The target is the ATP-dependent Clp protease adapter protein ClpS from Nostocales.

Target sequence: MSVETIEKRSTTRKLAPQYRVLLHNDDYNSMEYVVQVLMTTVPSITQPQAISIMMEAHTNGLALVITCAQEHAEFYCETLKSHGLSSTIEPDE

Starting antibody Fv, with its heavy chain (HC) and light chain (LC) each numbered sequentially: VH: EVQLVQSGAEVKKPGESLKISCKGSGYTFTDYLIHWVRQAPGQRLEWMGSIGTSSGFTAYNQKFKDRFVFSLDTSVSTAYLQISSLKAEDTAVYYCARLTFRGLDYWGQGTTVTVSS VL: DIQMTQSPSSVSASVGDRVTITCSASQGEYILLNWYQQKPGKAPKLLIYHASNLQSGVPSRFSGSGSGTDFTLTISSLQPEDFATYYCQYNAGTESTFGGGTKLEIK

Computed backbone of the complex, before any changes:
Amino acid sequence: MSVETIEKRSTTRKLAPQYRVLLHNDDYNSMEYVVQVLMTTVPSITQPQAISIMMEAHTNGLALVITCAQEHAEFYCETLKSHGLSSTIEPDE
Amino acid sequence: EVQLVQSGAEVKKPGESLKISCKGSGYTFTDYLIHWVRQAPGQRLEWMGSIGTSSGFTAYNQKFKDRFVFSLDTSVSTAYLQISSLKAEDTAVYYCARLTFRGLDYWGQGTTVTVSS
Amino acid sequence: DIQMTQSPSSVSASVGDRVTITCSASQGEYILLNWYQQKPGKAPKLLIYHASNLQSGVPSRFSGSGSGTDFTLTISSLQPEDFATYYCQYNAGTESTFGGGTKLEIK
Repeated sequence: MSVETIEKRSTTRKLAPQYRVLLHNDDYNSMEYVVQVLMTTVPSITQPQAISIMMEAHTNGLALVITCAQEHAEFYCETLKSHGLSSTIEPDE
Repeated sequence: EVQLVQSGAEVKKPGESLKISCKGSGYTFTDYLIHWVRQAPGQRLEWMGSIGTSSGFTAYNQKFKDRFVFSLDTSVSTAYLQISSLKAEDTAVYYCARLTFRGLDYWGQGTTVTVSS
Repeated sequence: DIQMTQSPSSVSASVGDRVTITCSASQGEYILLNWYQQKPGKAPKLLIYHASNLQSGVPSRFSGSGSGTDFTLTISSLQPEDFATYYCQYNAGTESTFGGGTKLEIK
């Protein structure tokens, strides 16, 4: 088996389209609530990460929550919004 | 006013299937998740899972990943719970509720399902 | 997984009594704790959200308190219409976890 065969198989695969889930600043919800909603909505987010995301949204108006496939990004975004947070998604480049 | 109206009571035999409807009104249906909650006779409330009313994506309690299917028809602001291969242990009241920042703030009236031989 | 332990499982009290129901989370500090009232044959009704906020239309004799893992629902002066089962609930992202319930019987 040749190295070229292995490389061709690896270079032809496409990833599913990726989307960024964004958290926007809000003045209504407590920082503790935002952190808890982030951690419980996106299972891979740890408490330190959730605090960092919340602080970035507070300080800069916008923070990246996670990059993932479109279906999951849409669900995470609508879950955050259902909890009263401000969230959007956008394509990852 | 916000309302969730569920389909009527069902009496079924083991092995049959059923589909419960939950129609939302008085709000934008696709703004909020729908949760399904079961209560067997004399038992506690038991969370079954949720569905994103915009995305259609579902999160199931692992106990309910078999035989229980959530679906939607957003054109009529309705969520559905389908139960296949019914068992006597499925005898319960089934509720839908919408999720907001306040939690499950509005609930359907419940659908009583009786499964008996 | 968060588990909610509710106590007592039942209580009998007289009209006018002060009644306290407790709910403990298995871990962490949680602001996402809610309280529901369920009367026989009826759907649950939201009473308290985020541990201490009274839902619209709920009488002021109901109050919630607590932080961390330990939470309390208090009825300051029990009324005959307060006969019901009370549930705490951890409202978490796409999920919910309910306590075992407390059945309140009026003497």

All structures and binding effects here are computed estimates that only experiments could confirm.

The first swap, LC N91S, is expected to improve binding. This CDR-L3 position only grazes the target's His83, whether it holds asparagine or serine. Elsewhere, LC Tyr30 picks up the target's Gln47, while HC Phe57 lets go of its Glu71. The smaller side chain may help the loop settle, but the contacts offer no clear explanation. This mutant becomes the template, the best design so far and the base for further swaps.

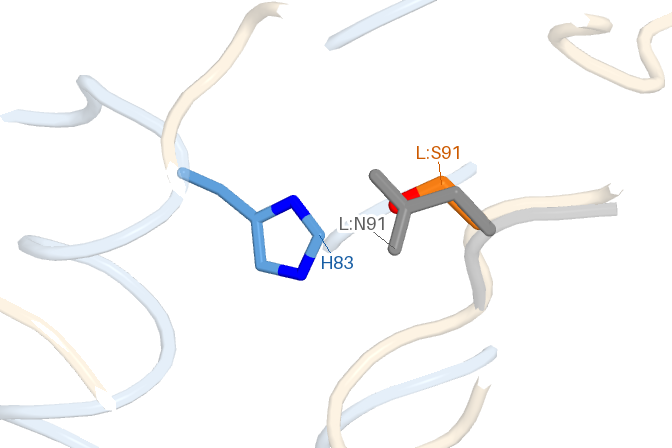
LC N91S beside the target's His83, with the old side chain in gray, the new one in orange and target residues in blue. The close-ups each come from a single predicted structure, whose polar contacts are dashed; only those that persist from model to model count as bonds in the text.

HC F57Q with HC T100R is predicted to be strongly unfavorable for binding. In CDR-H2, Phe57 rests against the target's His72 and Phe75. Glutamine keeps Phe75 and hydrogen bonds to Glu71, but gives up His72. In CDR-H3, HC Arg100 hardly reaches the target, much like the threonine before it, and neighboring HC Phe101 loses the target's His83. A new hydrogen bond may be poor payment for an aromatic ring, though either swap could be responsible. The template stays.

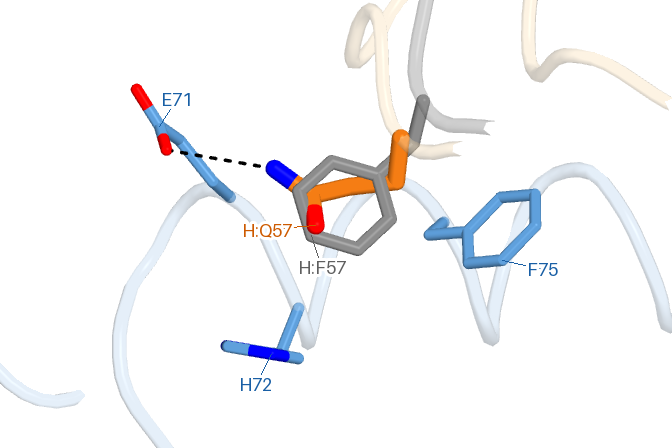
HC F57Q with the target's Glu71, His72 and Phe75.

The HC L33G and HC S54T mutant is predicted to lose much of its affinity. It yields no reliable bound structure, so only the old contacts can guide us. HC Leu33, in CDR-H1, lies against the target's Glu78 and Thr79 and makes a backbone hydrogen bond to Ser82, while HC Ser54, in CDR-H2, makes one to Glu78. Glycine removes the leucine's packing surface and loosens the backbone, a plausible cause, although the threonine is not tested separately.

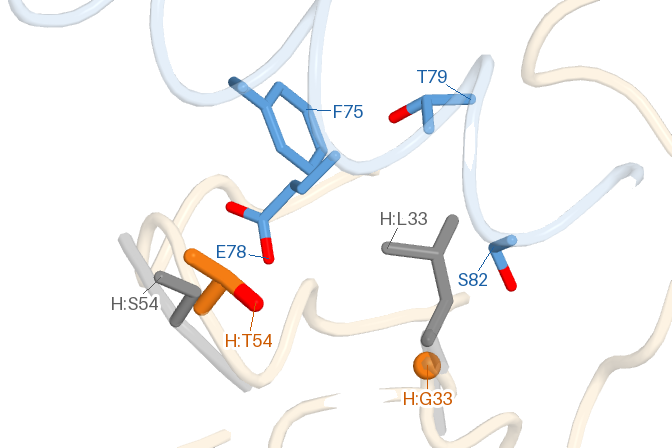
HC L33G and HC S54T laid onto the template's pose, near the target's Phe75, Glu78, Thr79 and Ser82.

Between the template and a mutant with HC S54I and LC Y30L, the better predicted binder is the mutant. HC Ile54 preserves the backbone hydrogen bond to the target's Glu78 and adds side-chain packing against it, a reminder that glutamate has a nonpolar stem. In CDR-L1, Tyr30 touches the target's Gln36 and Gln47, whereas leucine sits against Glu32 and Gln36. Either change could supply the gain, and both go into the new template.

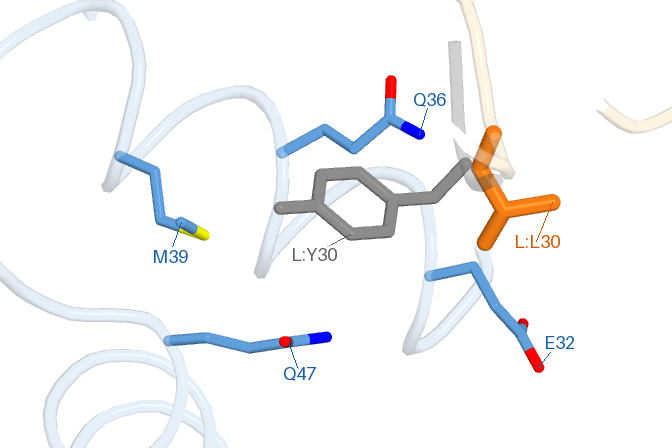
LC Y30L among the target's Glu32, Gln36, Met39 and Gln47.

With HC S55E, the antibody may well bind far less tightly, according to the prediction. HC Ser55 nestles against the target's Glu74 and Phe75 and hydrogen bonds to Glu78 through both backbone and side chain. The mutant has no dependable pose. Glutamate cannot donate the hydroxyl's hydrogen bond, and it would bring extra bulk and negative charge to an already acidic stretch of helix. The serine stays.

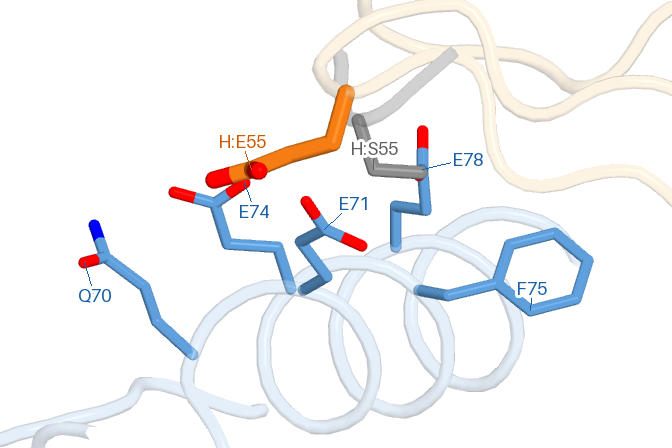
HC S55E laid onto the template's pose, near the target's Glu71, Glu74, Phe75 and Glu78.

For HC S55F plus LC A92P, the computed effect on binding is sharply unfavorable. HC Phe55 still touches the target's Glu74 but loses Phe75 and the hydrogen bonds to Glu78. Nearby, HC Leu33 and HC Phe57 come away from the target's Thr79 and His72, respectively. LC Pro92 meets the target's Thr40 just as alanine does, though it may strain CDR-L3. Together with the glutamate result, this suggests that HC position 55 needs a small hydrogen bond donor.

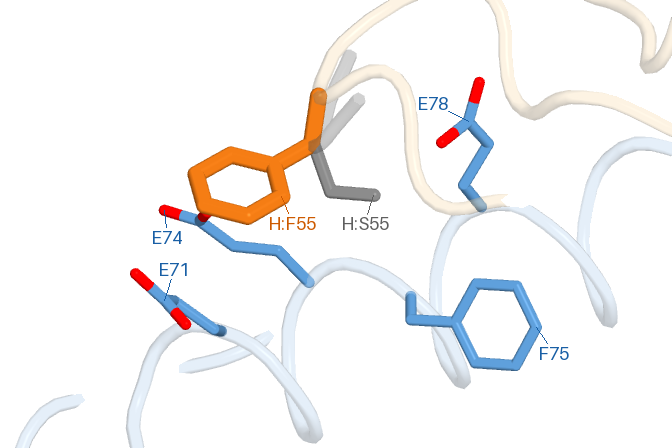
HC S55F with the target's Glu71, Glu74, Phe75 and Glu78.

LC G93V is expected to weaken binding severely. The backbone of LC Gly93 hydrogen bonds to the target's Thr40 and His83, bringing CDR-L3 close to both helices, and with valine no convincing complex emerges. Glycine fits tight spaces and adopts backbone angles that a branched residue resists, and either property could matter here. The template is unchanged.

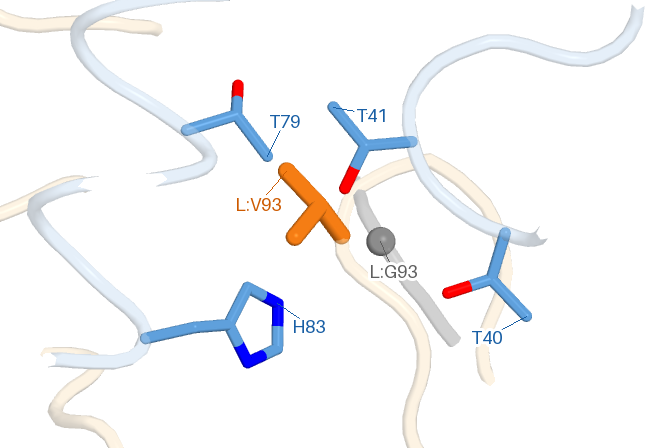
LC G93V laid onto the template's pose, near the target's Thr40, Thr41, Thr79 and His83.

HC R102Q with LC T94F is predicted to be favorable for binding. Neither arginine nor glutamine at this CDR-H3 position holds a lasting contact with the target. In CDR-L3, Thr94 touches the target's Phe75 and Thr79, and phenylalanine keeps both while reaching across to Thr41. HC Leu33 also gains the target's Phe75, although HC Phe101 loses His83. Fuller packing between the helices is an appealing explanation, but removing the arginine could contribute too. Both swaps join the template.

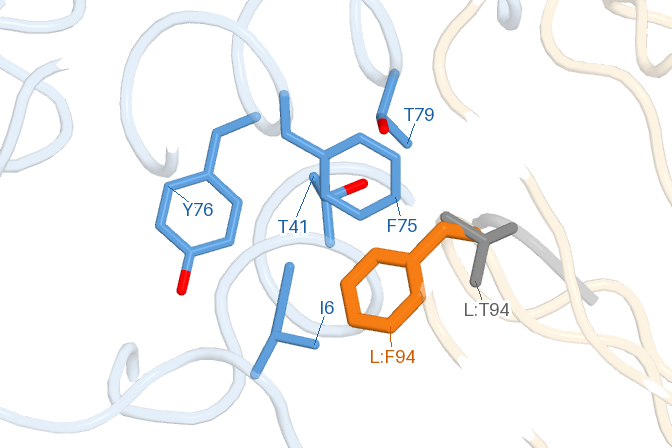
LC T94F among the target's Ile6, Thr41, Phe75, Tyr76 and Thr79.

The HC F101E and LC F94L mutant is predicted to suffer a large drop in affinity. At HC position 101, glutamate retains the backbone-to-backbone hydrogen bond with the target's Ser82 but trades packing on Tyr33 for His83. LC Leu94 keeps the ring's partners and even adds a backbone hydrogen bond with the target's Thr40. The contacts change too little to explain such a loss. Partly burying a charge or shrinking the side chain at LC position 94 could each be costly, and both phenylalanines stay.

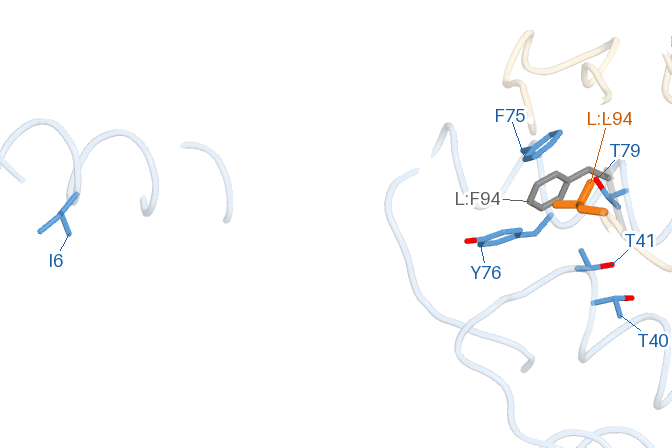
LC F94L among the target's Thr40, Thr41, Phe75, Tyr76 and Thr79.

Of the template and the HC Y32F mutant, neither is clearly the better predicted binder. Tyrosine and phenylalanine at this CDR-H1 position both lean on the target's Ser82. The hydroxyl seems to contribute little, and the template keeps its tyrosine.

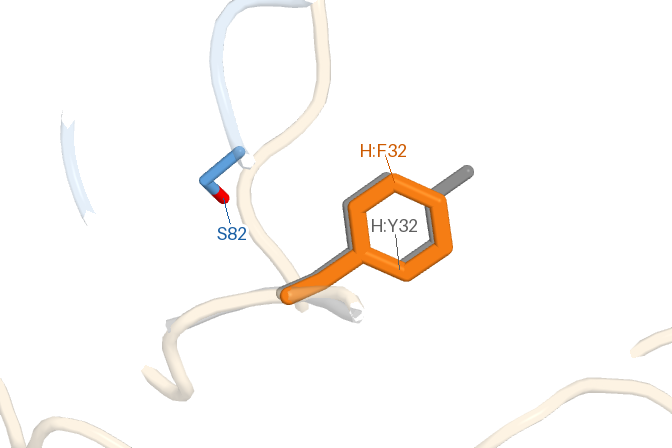
HC Y32F next to the target's Ser82.

With HC Y32R, the modelled antibody may well bind much as before. Arginine replaces the ring's packing with a hydrogen bond to the backbone of the target's Ser82, while HC Leu99 switches from hydrogen bonding to packing against that same residue. These trades appear to cancel. The position tolerates quite different chemistry, but the swap is not carried forward.

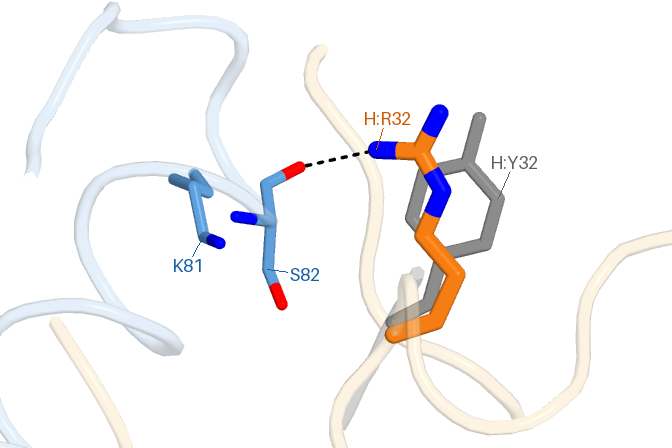
HC Y32R near the target's Lys81 and Ser82.

For LC H50I plus LC E95F, the predicted effect is heavily unfavorable. LC His50, in CDR-L2, sits against the target's Tyr33, while LC Glu95, in CDR-L3, has no persistent partner on the target. No trustworthy pose is found for the mutant. Isoleucine may be a poor substitute for a flat ring against tyrosine, or the new phenylalanine may disturb its own loop, and this pairing cannot tell us which.

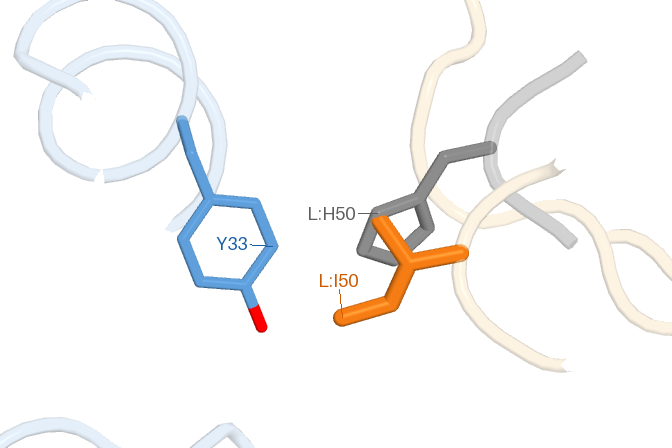
LC H50I beside the target's Tyr33.

HC Y32R with LC G93Y is expected to weaken binding greatly. Again there is no reliable complex to inspect. Since the arginine is about neutral alone, suspicion falls on the tyrosine, which replaces the glycine whose backbone bonds to the target's Thr40 and His83. As with valine, the likely problem is a side chain where the loop cannot accommodate one.

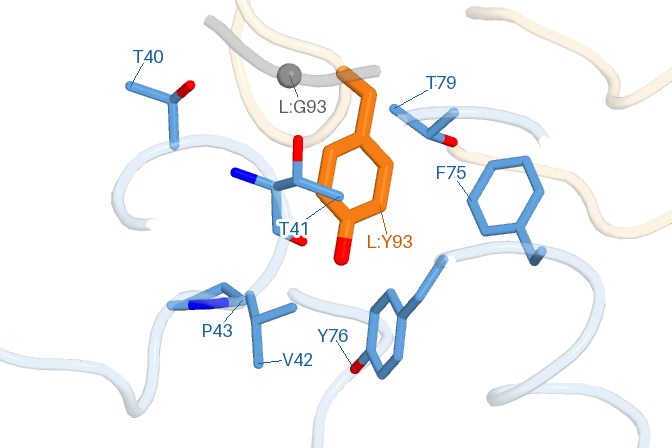
LC G93Y laid onto the template's pose, near the target's Thr40, Thr41, Phe75 and Thr79.

HC F101T is predicted to be roughly neutral for binding. Threonine maintains both the packing on the target's Tyr33 and the backbone pairing with Ser82, and adds a hydrogen bond to the backbone of His83. An aromatic ring therefore seems optional here. That suggests the earlier mutant with HC F101E suffered from the charge, the lost Tyr33 contact or the accompanying LC swap. The template keeps its phenylalanine.

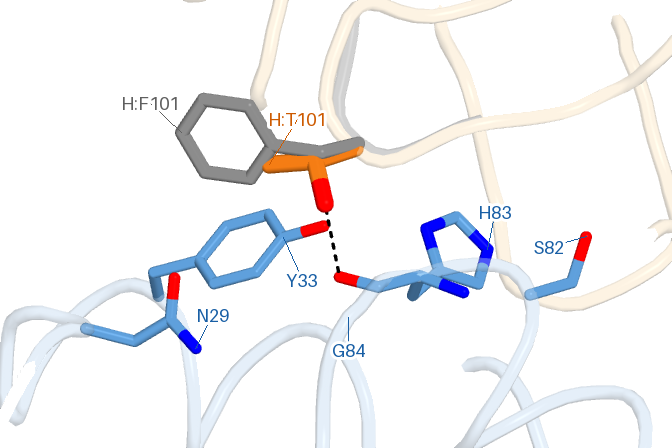
HC F101T with the target's Asn29, Tyr33, Ser82 and His83.

The LC Y90F mutant is predicted to keep about the affinity of the template. This CDR-L3 tyrosine only skims the target's Thr40, and phenylalanine just brushes Gln36. With so little contact either way, the hydroxyl appears to matter little, and the swap is not adopted.

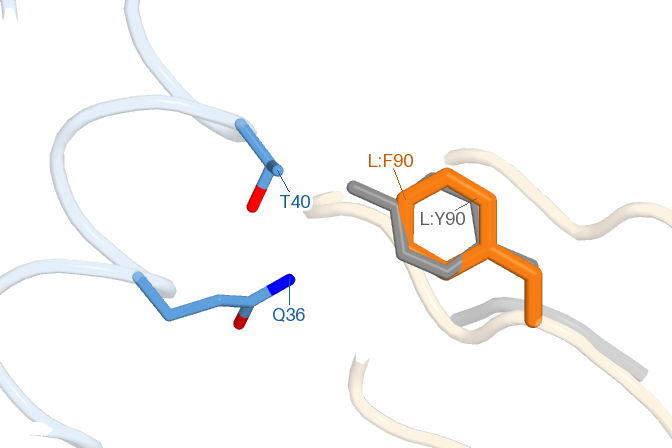
LC Y90F near the target's Gln36 and Thr40.

Between the template and a mutant with HC G52Y and LC A92T, the better predicted binder is the template, by a wide margin. HC Gly52 lies just within reach of the target's Phe75 and Glu78, and LC Ala92 rests on its Thr40. The mutant gives no credible pose. Both swaps enlarge a small residue close to a target helix, so crowding is plausible at either site. Light contact need not mean spare room.

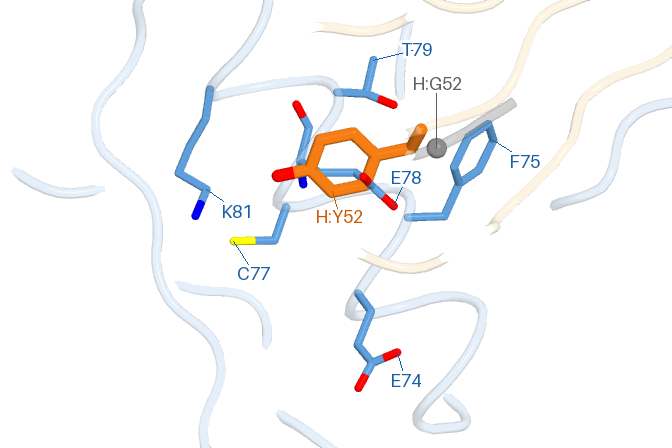
HC G52Y laid onto the template's pose, near the target's Glu74, Phe75, Glu78 and Thr79.

With HC Y32F and HC F57K, the antibody may well bind less tightly, a clear predicted loss. HC Phe32 still rests on the target's Ser82 and is about neutral alone, which points to the lysine. In this template HC Phe57 covers the target's Glu71, His72 and Phe75. Lysine keeps the latter pair but makes no contact with Glu71, despite the opposite charge. As the glutamine mutant hinted, a broad ring probably suits this surface better than a flexible polar chain.

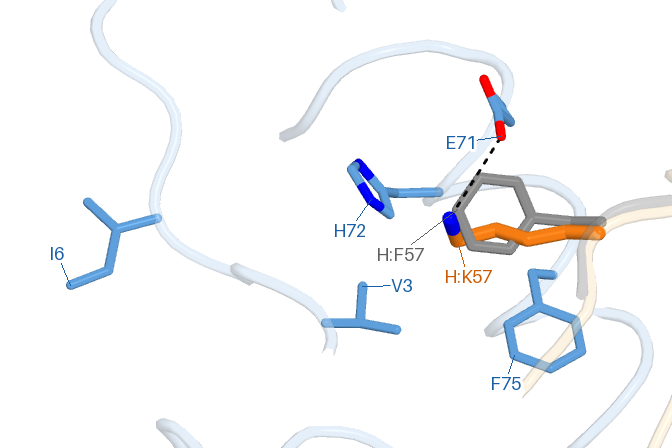
HC F57K with the target's Glu71, His72 and Phe75.

The best design overall is therefore the template carrying HC S54I and R102Q with LC Y30L, N91S and T94F. It is predicted to bind far better than the starting antibody, with a confidently modelled interface.

Final sequence: VH: EVQLVQSGAEVKKPGESLKISCKGSGYTFTDYLIHWVRQAPGQRLEWMGSIGTISGFTAYNQKFKDRFVFSLDTSVSTAYLQISSLKAEDTAVYYCARLTFQGLDYWGQGTTVTVSS VL: DIQMTQSPSSVSASVGDRVTITCSASQGELILLNWYQQKPGKAPKLLIYHASNLQSGVPSRFSGSGSGTDFTLTISSLQPEDFATYYCQYSAGFESTFGGGTKLEIK

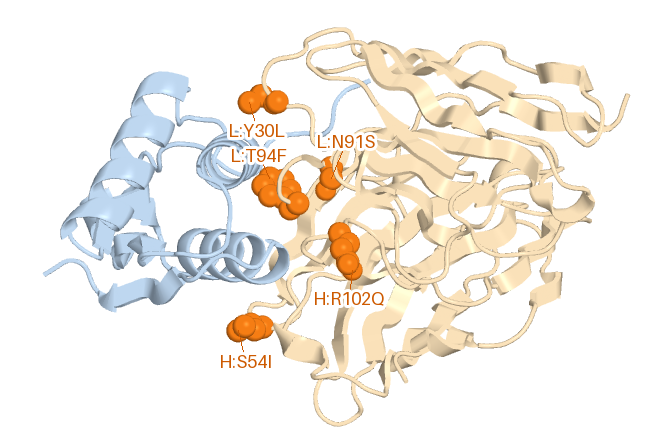
The final complex, with the target in pale blue, the antibody in pale orange and the side chains that differ from the start as orange spheres.

The predictions favor a binder that covers the target's helical face around Phe75 and Thr79 with nonpolar side chains: leucine at HC 33 and phenylalanine at HC 57 and LC 94. The target's Glu78 is held by backbone hydrogen bonds from HC 53 to 55 and by the hydroxyl of HC Ser55, with HC Ile54 packing alongside. Its Ser82 takes backbone hydrogen bonds from HC Leu33, Leu99 and Phe101. On the other helix, LC Leu32 and His50 rest against the target's Tyr33, while LC Ala92 and Gly93 sit close to its Thr40. Serine is preferred to asparagine at LC 91, though the support for the other retained swaps comes only from pairs.

The predictions argue most directly against adding a side chain at LC 93, placing an acid at HC 55 or replacing the ring at HC 57 with a flexible polar residue. Paired swaps also counsel caution about enlarging HC 52, HC 55 or LC 92, shrinking HC 33 or LC 94, replacing LC His50 and putting an acid at HC 101. There is more freedom at HC 32, and threonine at HC 101 or phenylalanine at LC 90 is tolerated, but none of these changes brings a predicted gain.